User: What is the target, and where does the binder sit?

Advisor: The target is a bacterial DUF2249 domain-containing protein, possibly just one domain of it. The site combines proline-rich loops, short helical stretches and strand edges. All structures and outcomes here are computed by modelling the complex, not measured.

User: The binder is a nanobody, and both chains are numbered sequentially.

Target: MQKELITVARATLDFYKYEEDGLTIYEYDATKCQPPEPMVNTMVGLSLLKSKNDRLVGIFFHEPFPLYDRIPLTISHEAKQLDSGDFRITFKLEE

Starting nanobody: QVQLQESGGGLVQAGGSLRLSCAASGRTFSIVRMGWYRQAPGKERELVATIYSSGRKRYADSVRGRFTIARDNAKNTVYLQMNSLNPEDTAVYYCNAIGADDDDVYGTPYWGQGTQVTVSS

Co-folded model of the target and the binder:
Amino acid sequence: MQKELITVARATLDFYKYEEDGLTIYEYDATKCQPPEPMVNTMVGLSLLKSKNDRLVGIFFHEPFPLYDRIPLTISHEAKQLDSGDFRITFKLEE
Amino acid sequence: QVQLQESGGGLVQAGGSLRLSCAASGRTFSIVRMGWYRQAPGKERELVATIYSSGRKRYADSVRGRFTIARDNAKNTVYLQMNSLNPEDTAVYYCNAIGADDDDVYGTPYWGQGTQVTVSS
């Protein structure tokens, strides 16, 4: 799988784009950055979600419960714990 | 530091109702998530219900339609209305809160001491 580095306005972390199972995935890694970067990059990354086939994926050190309080209710999230102990959080448009 | 004060537990007959309350006090952190977990003897602790300051809610399947979670953001207080109780709801119920400043995506968890709910047949 080949991941493409893309430019995201106001992002401070690298974002990668790839295709998987008919979905367009935009991914960033927030495990090694400091506040406010995890919050800021999630919010700017949400702007990439244009269709029901788009996914924003962030990698976090712990499950980011406060983040879920800040995102729009039109965005749903799913968390999966990785073997590393980090969390892979997938955001998508509701409906 | 945040302290959680629980109340409302007790003994109730099957089919009855109880209302749990939990108030958070102390440090000026925003309490972004509050909720209830429970642990019955010999079982693992499980999520019962949770509510965010935004109003987003989640319920365990076993309590959906019978339990209602609500929150007063001004008082940092969460309530759990438990209706149609059955003996399988017997457990220690623990209040949980996540406090976070604006930039903190992880927050700090706080736990209450637990309150016993016993449902007799």
């Amino acid at each position: 799988m080949q991941k493409e580095l893309i430019t995201v306005a106001r992002a401070t972390l690298d974002f990668y784009k790839y295709e998987e199972d008919g979905l367009t995935i935009y991914e960033y890694d927030a495990t090694k950055c400091q506040p406010p970067e995890p919050m800021v990059n999630t919010m700017v990354g949400l702007s990439l979600l244009k269709s029901k086939n788009d996914r924003l994926v962030g990698i976090f050190f712990h499950e980011p419960f406060p983040l879920y309080d800040r995102i729009p209710l039109t965005i749903s999230h799913e968390a999966k714990q990785l073997d590393s102990g980090d969390f892979r959080i997938t955001f998508k448009l509701e409906e | 530091q945040v302290q959680l004060q629980e109340s409302g537990g007790g003994l109730v007959q099957a089919g009855g109702s109880l209302r749990l309350s939990c108030a958070a006090s102390g440090r000026t952190f925003s309490i972004v998530r509050m909720g209830w977990y429970r642990q019955a003897p010999g079982k693992e602790r499980e999520l019962v219900a949770t509510i965010y300051s935004s109003g987003r809610k989640r319920y365990a399947d076993s309590v959906r339609g019978r339990f209602t979670i609500a929150r007063d953001n001004a008082k940092n207080t969460v309530y759990l209305q438990m209706n149609s109780l059955n003996p399988e709801d017997t457990a220690v119920y623990y209040c949980n809160a996540i406090g976070a400043d604006d930039d903190d995506v992880y927050g700090t968890p706080y736990w209450g001491q637990g309150t016993q709910v016993t449902v007799s047949s």

The first step is R58N, in the binder's CDR2. What happens?

Advisor: R58 hydrogen-bonds to target H77. The mutation is predicted to strengthen binding, and this design becomes the running best. N58 has no steady contact, so the bond appears dispensable, though the contacts don't explain the gain.

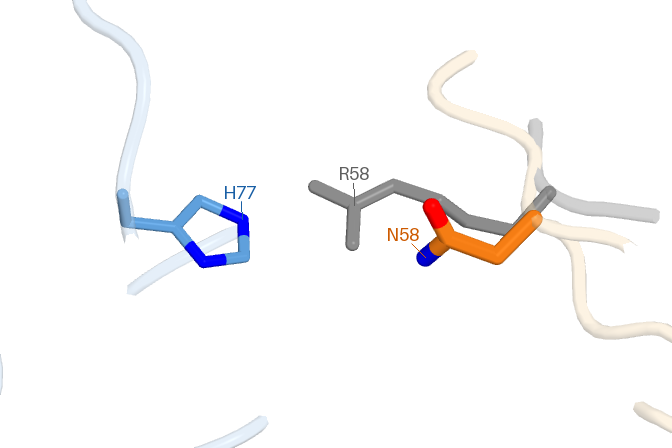
R58N near target H77, with the old side chain gray, the new one orange and target residues blue. Only one of the repeated predictions is pictured each time, with dashes for its possible hydrogen bonds; only those that persist from model to model count as bonds in the text.

User: What about G99T/D103Y in CDR3?

Advisor: G99 has no steady contact, while D103 rests on target P36. The pair ranks better and is carried forward. T99 stays off the target, but Y103 reaches both P36 and M39. An aromatic ring plausibly suits that nonpolar patch better than a carboxylate, although either mutation could be responsible.

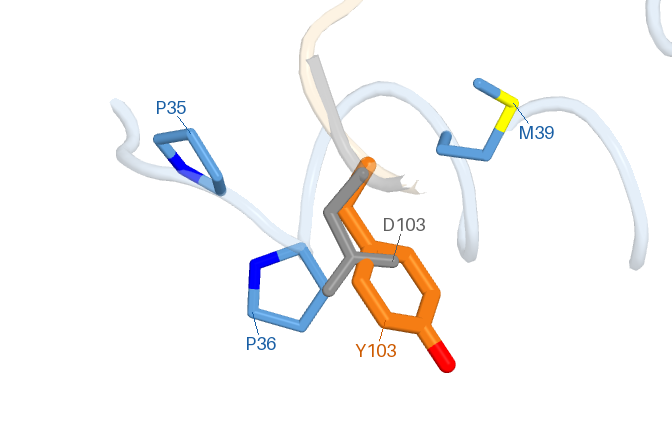
D103Y beside target P35, P36 and M39.

User: And R33T/I98R?

Advisor: R33 in CDR1 lies against target F65, and I98 in CDR3 against F65 and P66. Predicted binding is sharply reduced, so both are dropped. No reliable pose emerges. Shortening one side chain and charging the other may spoil the cover over this hydrophobic spot.

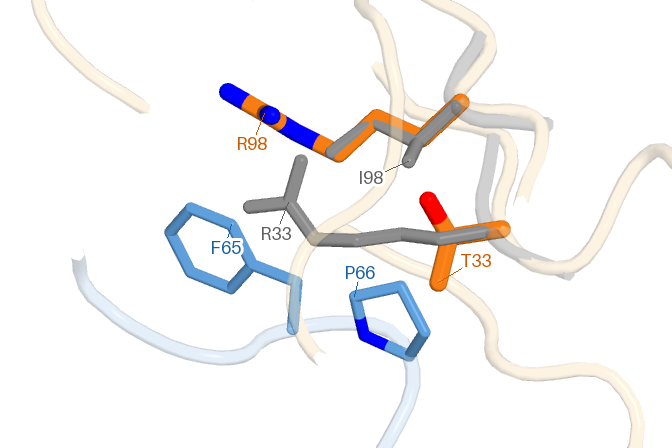
R33T/I98R overlaid on the earlier design's pose, with target F65 and P66.

User: How does V32L/D102G fare?

Advisor: V32 in CDR1 touches target P66 and D69, and D102 forms a salt bridge with target R70. The variant ranks far worse and is discarded. Its placement is uncertain. Leucine might crowd the site, or glycine might loosen CDR3, but the two effects can't be separated.

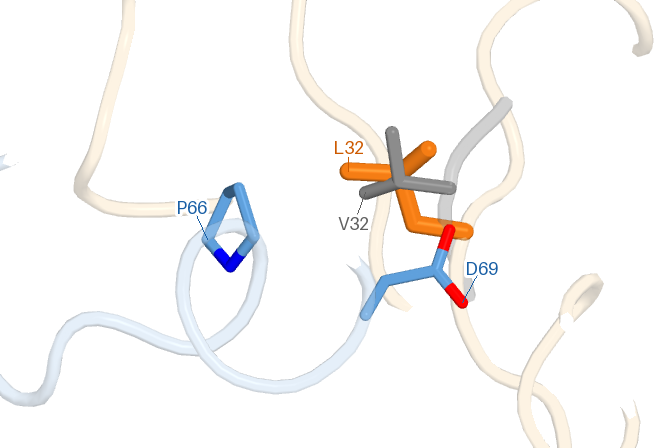
V32L with target P66 and D69.

User: What does S54Y do in CDR2?

Advisor: S54 sits against target D69, hydrogen-bonding through both backbone and side chain. The mutant is expected to be a weaker binder and is not kept. Y54 retains the packing and backbone bond but loses the side-chain bond. That loss may contribute, as may the fit of a rigid ring.

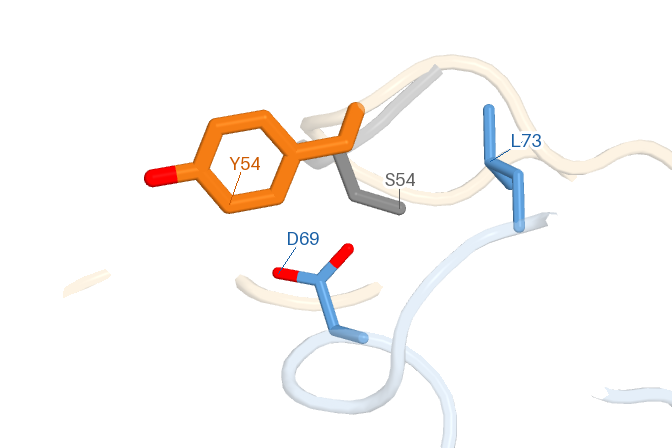
S54Y with target D69 and L73.

User: And V105N in CDR3?

Advisor: V105 nestles among target P38, M39, F60, P64 and L67. The mutation is predicted to weaken binding greatly, so valine stays. The complex has no dependable pose, probably because a polar amide finds few hydrogen-bond partners in this greasy pocket.

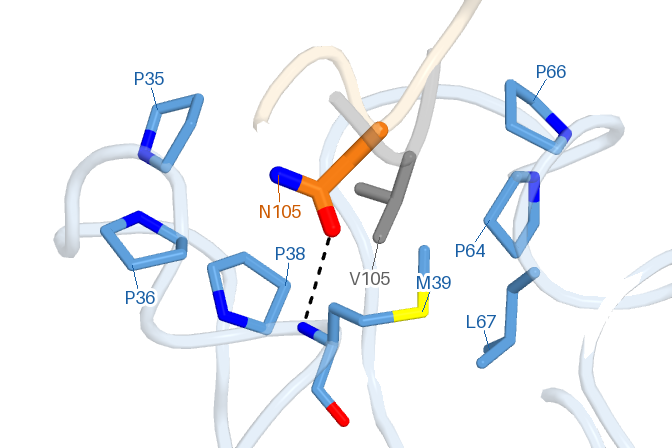
V105N amid target P38, M39, P64 and L67.

User: What comes of D101A?

Advisor: D101 only grazes target R70. Predicted binding is improved, making this the running best. A101 grazes R70 too, so the contacts offer no explanation. Removing a charge from an acidic loop might help.

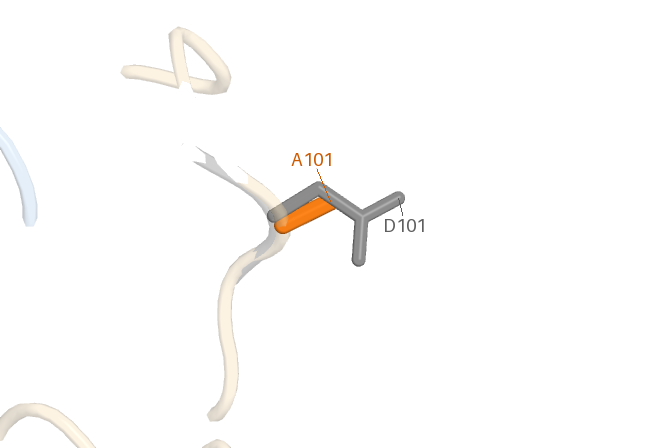
D101A, with no target residue near enough to draw.

User: What about R33Q/Y52M?

Advisor: R33 contacts target F65, and Y52 in CDR2 lies against target Y68 and D69. This pair is expected to be a much weaker binder and is set aside. The model cannot place it with confidence. Losing tyrosine's flat face may matter, but this is also another poor result with R33 replaced.

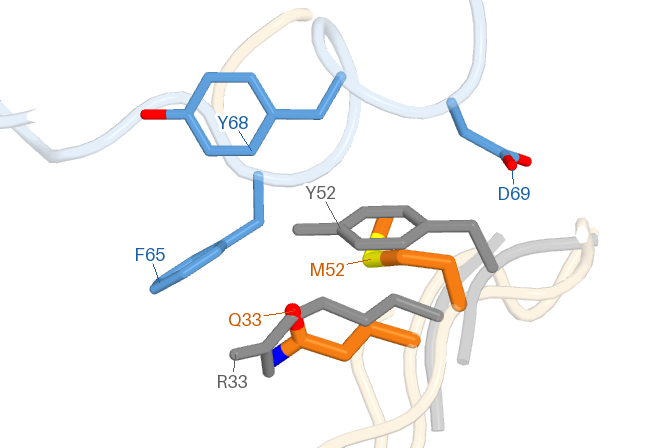
R33Q/Y52M with target F65, Y68 and D69.

User: How about Y106W in CDR3?

Advisor: Y106 fits against target F60, F61, H62 and P64, and hydrogen-bonds to the F61 backbone. Tryptophan ranks worse, so tyrosine remains. W106 touches only H62, while binder V105 loses target F60 and P64, and binder I98 loses target P66. The larger ring seems to displace the loop.

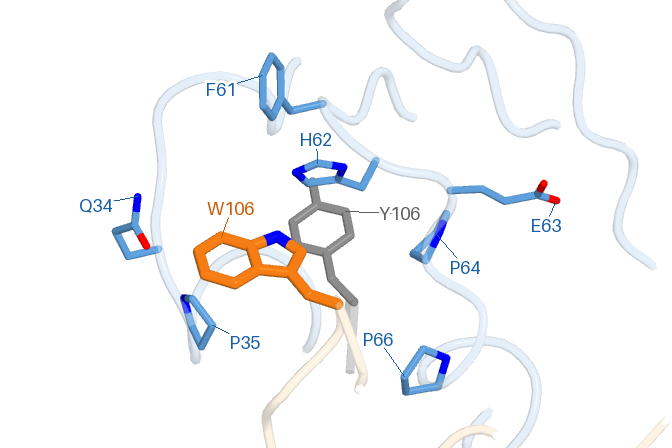
Y106W with target F61, H62, E63 and P64.

User: And Y103R/V105T?

Advisor: Y103 covers target P36 and M39, and V105 fills the hydrophobic pocket. Predicted binding is reduced, and neither is kept. R103 holds only P36, and T105 touches just P35 and P38. Binder Y106 gains target P35, while binder R56 loses target H77. Both replacements are more polar, which may draw the loop out of the pocket.

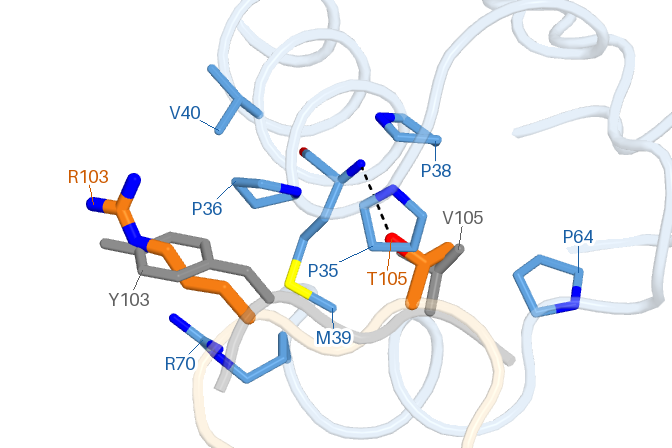
Y103R/V105T with target P35, P36, P38 and M39.

User: What happens with Y52W/D102S?

Advisor: Y52 leans on target Y68 and D69, and D102 pairs with target R70. The combination ranks far worse and is dropped. No trustworthy pose is found. Tryptophan may be too bulky here, though a contribution from D102S can't be excluded.

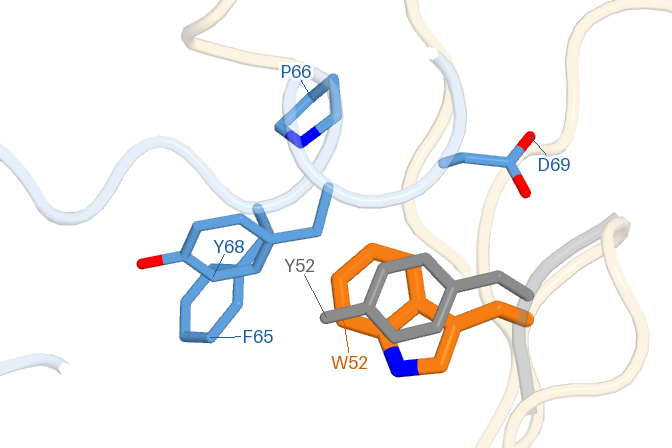
Y52W with target F65, P66, Y68 and D69.

User: And R56P in CDR2?

Advisor: R56 hydrogen-bonds to the backbone of target Y68, I71, P72 and I75, and lies along I71, L73 and H77. Predicted binding is greatly reduced, so arginine stays. P56 touches only L73. Proline has no donors for those backbone carbonyls and may also distort the loop.

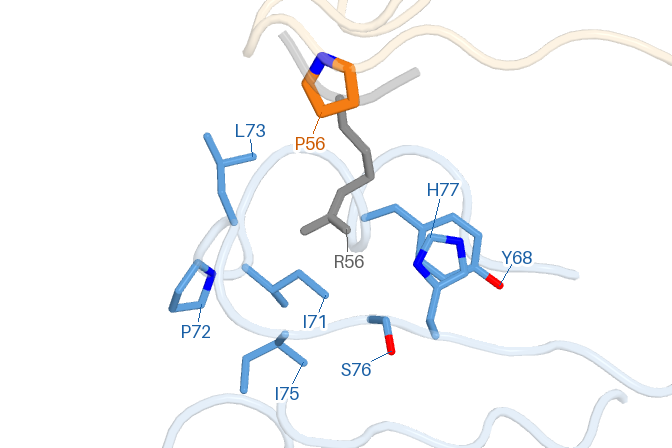
R56P with target Y68, I71, P72, L73, I75 and H77.

User: What does F29S/S54R do?

Advisor: F29 in CDR1 has no steady contact, and S54 bonds to target D69. Predicted binding is essentially unchanged, and the running best stands. S29 stays clear of the target. Like tyrosine, R54 keeps only the packing and backbone bond, so serine's side-chain bond may not be essential. A flexible cation might suit D69 better than a ring, unless F29S masks a cost.

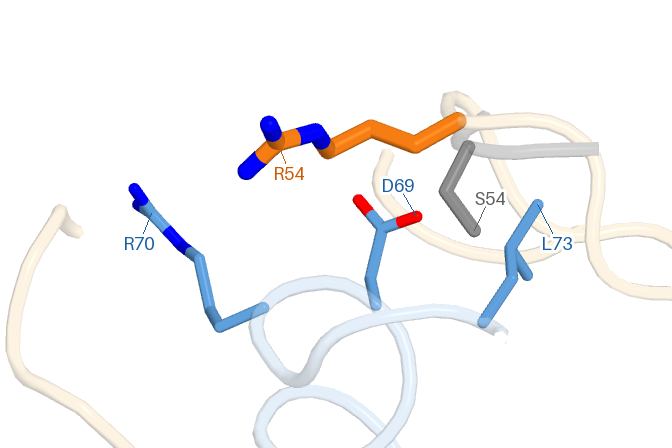
S54R with target D69, R70 and L73.

User: How does R56Q compare?

Advisor: R56 is the residue bonding to the target backbone between Y68 and I75. Glutamine is predicted to weaken binding severely and is rejected. The pose becomes unreliable. With the proline result, this suggests that the site needs arginine's reach and multiple donors.

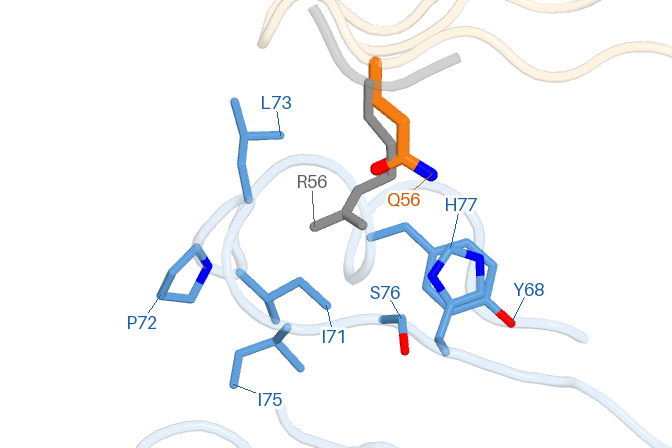
R56Q with target Y68, I71, P72 and I75.

User: What about K57I/P109E?

Advisor: Neither K57 in CDR2 nor P109 in CDR3 contacts the target steadily. The variant is expected to be a stronger binder and becomes the running best. The new residues make no steady contact either, so any benefit is presumably indirect, perhaps through loop shape.

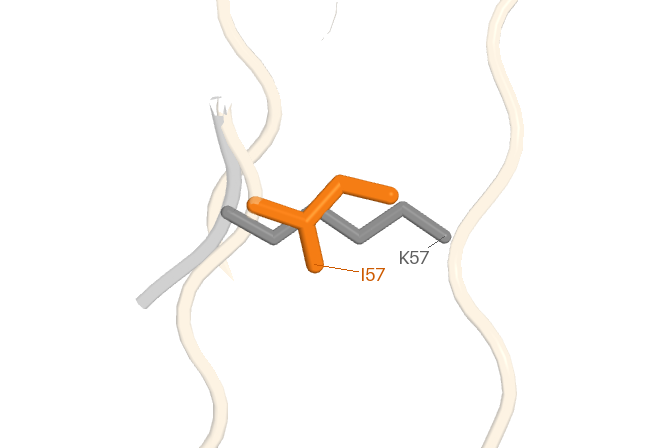
K57I, with no target residue within drawing range.

User: And Y52G?

Advisor: Y52 rests on target Y68 and D69. Glycine ranks far worse and is not kept. G52 scarcely reaches D69, and binder V32 and S53 lose their hold on it. Binder A100 and A101 gain backbone bonds to target R70, evidently without compensating. The tyrosine ring probably braces the contacts around D69.

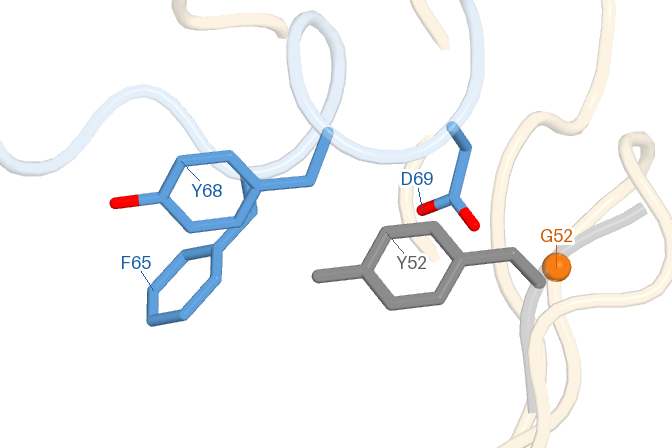
Y52G with target F65, Y68 and D69.

User: What comes of D102R/D104M?

Advisor: In the running best, D102 only brushes target R70, and D104 only brushes target P66. The pair is predicted to strengthen binding and is carried forward. R102 makes a backbone hydrogen bond to R70, and M104 settles on target P35. Binder Y106 gains target E63, while binder I98 loses target P66. Extra nonpolar contact or a less acidic loop could explain the gain. Either way, the earlier salt bridge appears unnecessary.

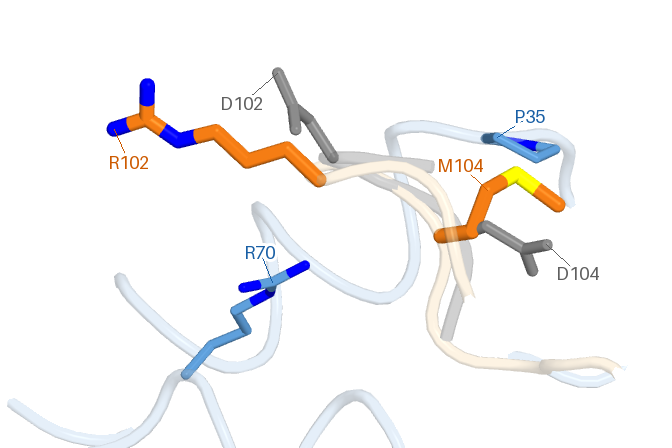
D102R/D104M with target P35 and R70.

User: And Y106E?

Advisor: Y106 now spans target F60 through P64 and bonds to the F61 backbone. Predicted binding is reduced, so tyrosine is retained. E106 contacts only H62, with a hydrogen bond, and binder S53 loses its side-chain bond to target D69. Glutamate likely can't replace the ring's broad packing, and may be repelled by target E63.

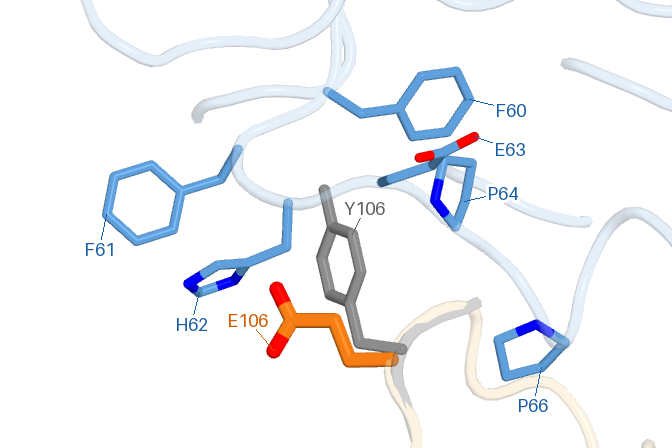
Y106E with target F60, F61, H62, E63 and P64.

User: Which design is best overall?

Advisor: The one carrying K57I/R58N/G99T/D101A/D102R/D103Y/D104M/P109E. It ranks far better than the start, and its interface is predicted with confidence.

Final nanobody: QVQLQESGGGLVQAGGSLRLSCAASGRTFSIVRMGWYRQAPGKERELVATIYSSGRINYADSVRGRFTIARDNAKNTVYLQMNSLNPEDTAVYYCNAITAARYMVYGTEYWGQGTQVTVSS

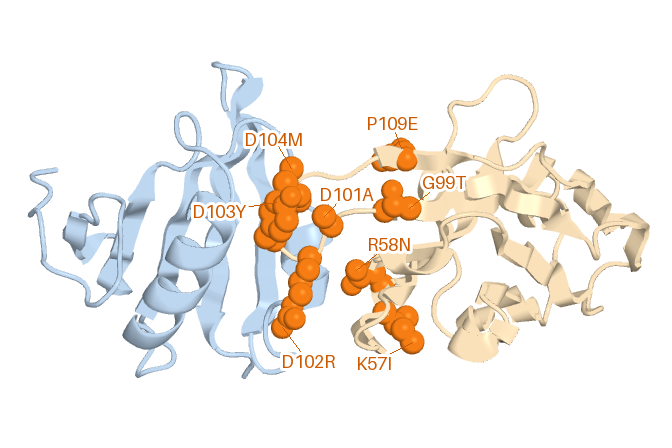
The final complex, with the target pale blue, the binder pale orange and the mutated side chains as orange spheres.

User: So what does this target want from a binder?

Advisor: The predictions favor keeping the starting anchors. In CDR2, these are R56 for the target's backbone carbonyls and Y52 against target Y68 and D69, with S53 and S54 bonding to D69. In CDR3, they are a small hydrophobic residue, V105, in the pocket around target M39, F60 and L67, and tyrosine at 106 along target F60 to P64.

At the rim, they favor fewer aspartates in CDR3, with Y103 and M104 on target P36 and P35, though those two arrive in paired mutations. Binder V32, R33 and I98 are safest left alone, on evidence that also comes only from pairs.

They disfavor polar residues at binder position 105, tryptophan or glutamate at 106, tyrosine at 54, and losing Y52's ring or R56's long, hydrogen-bonding side chain.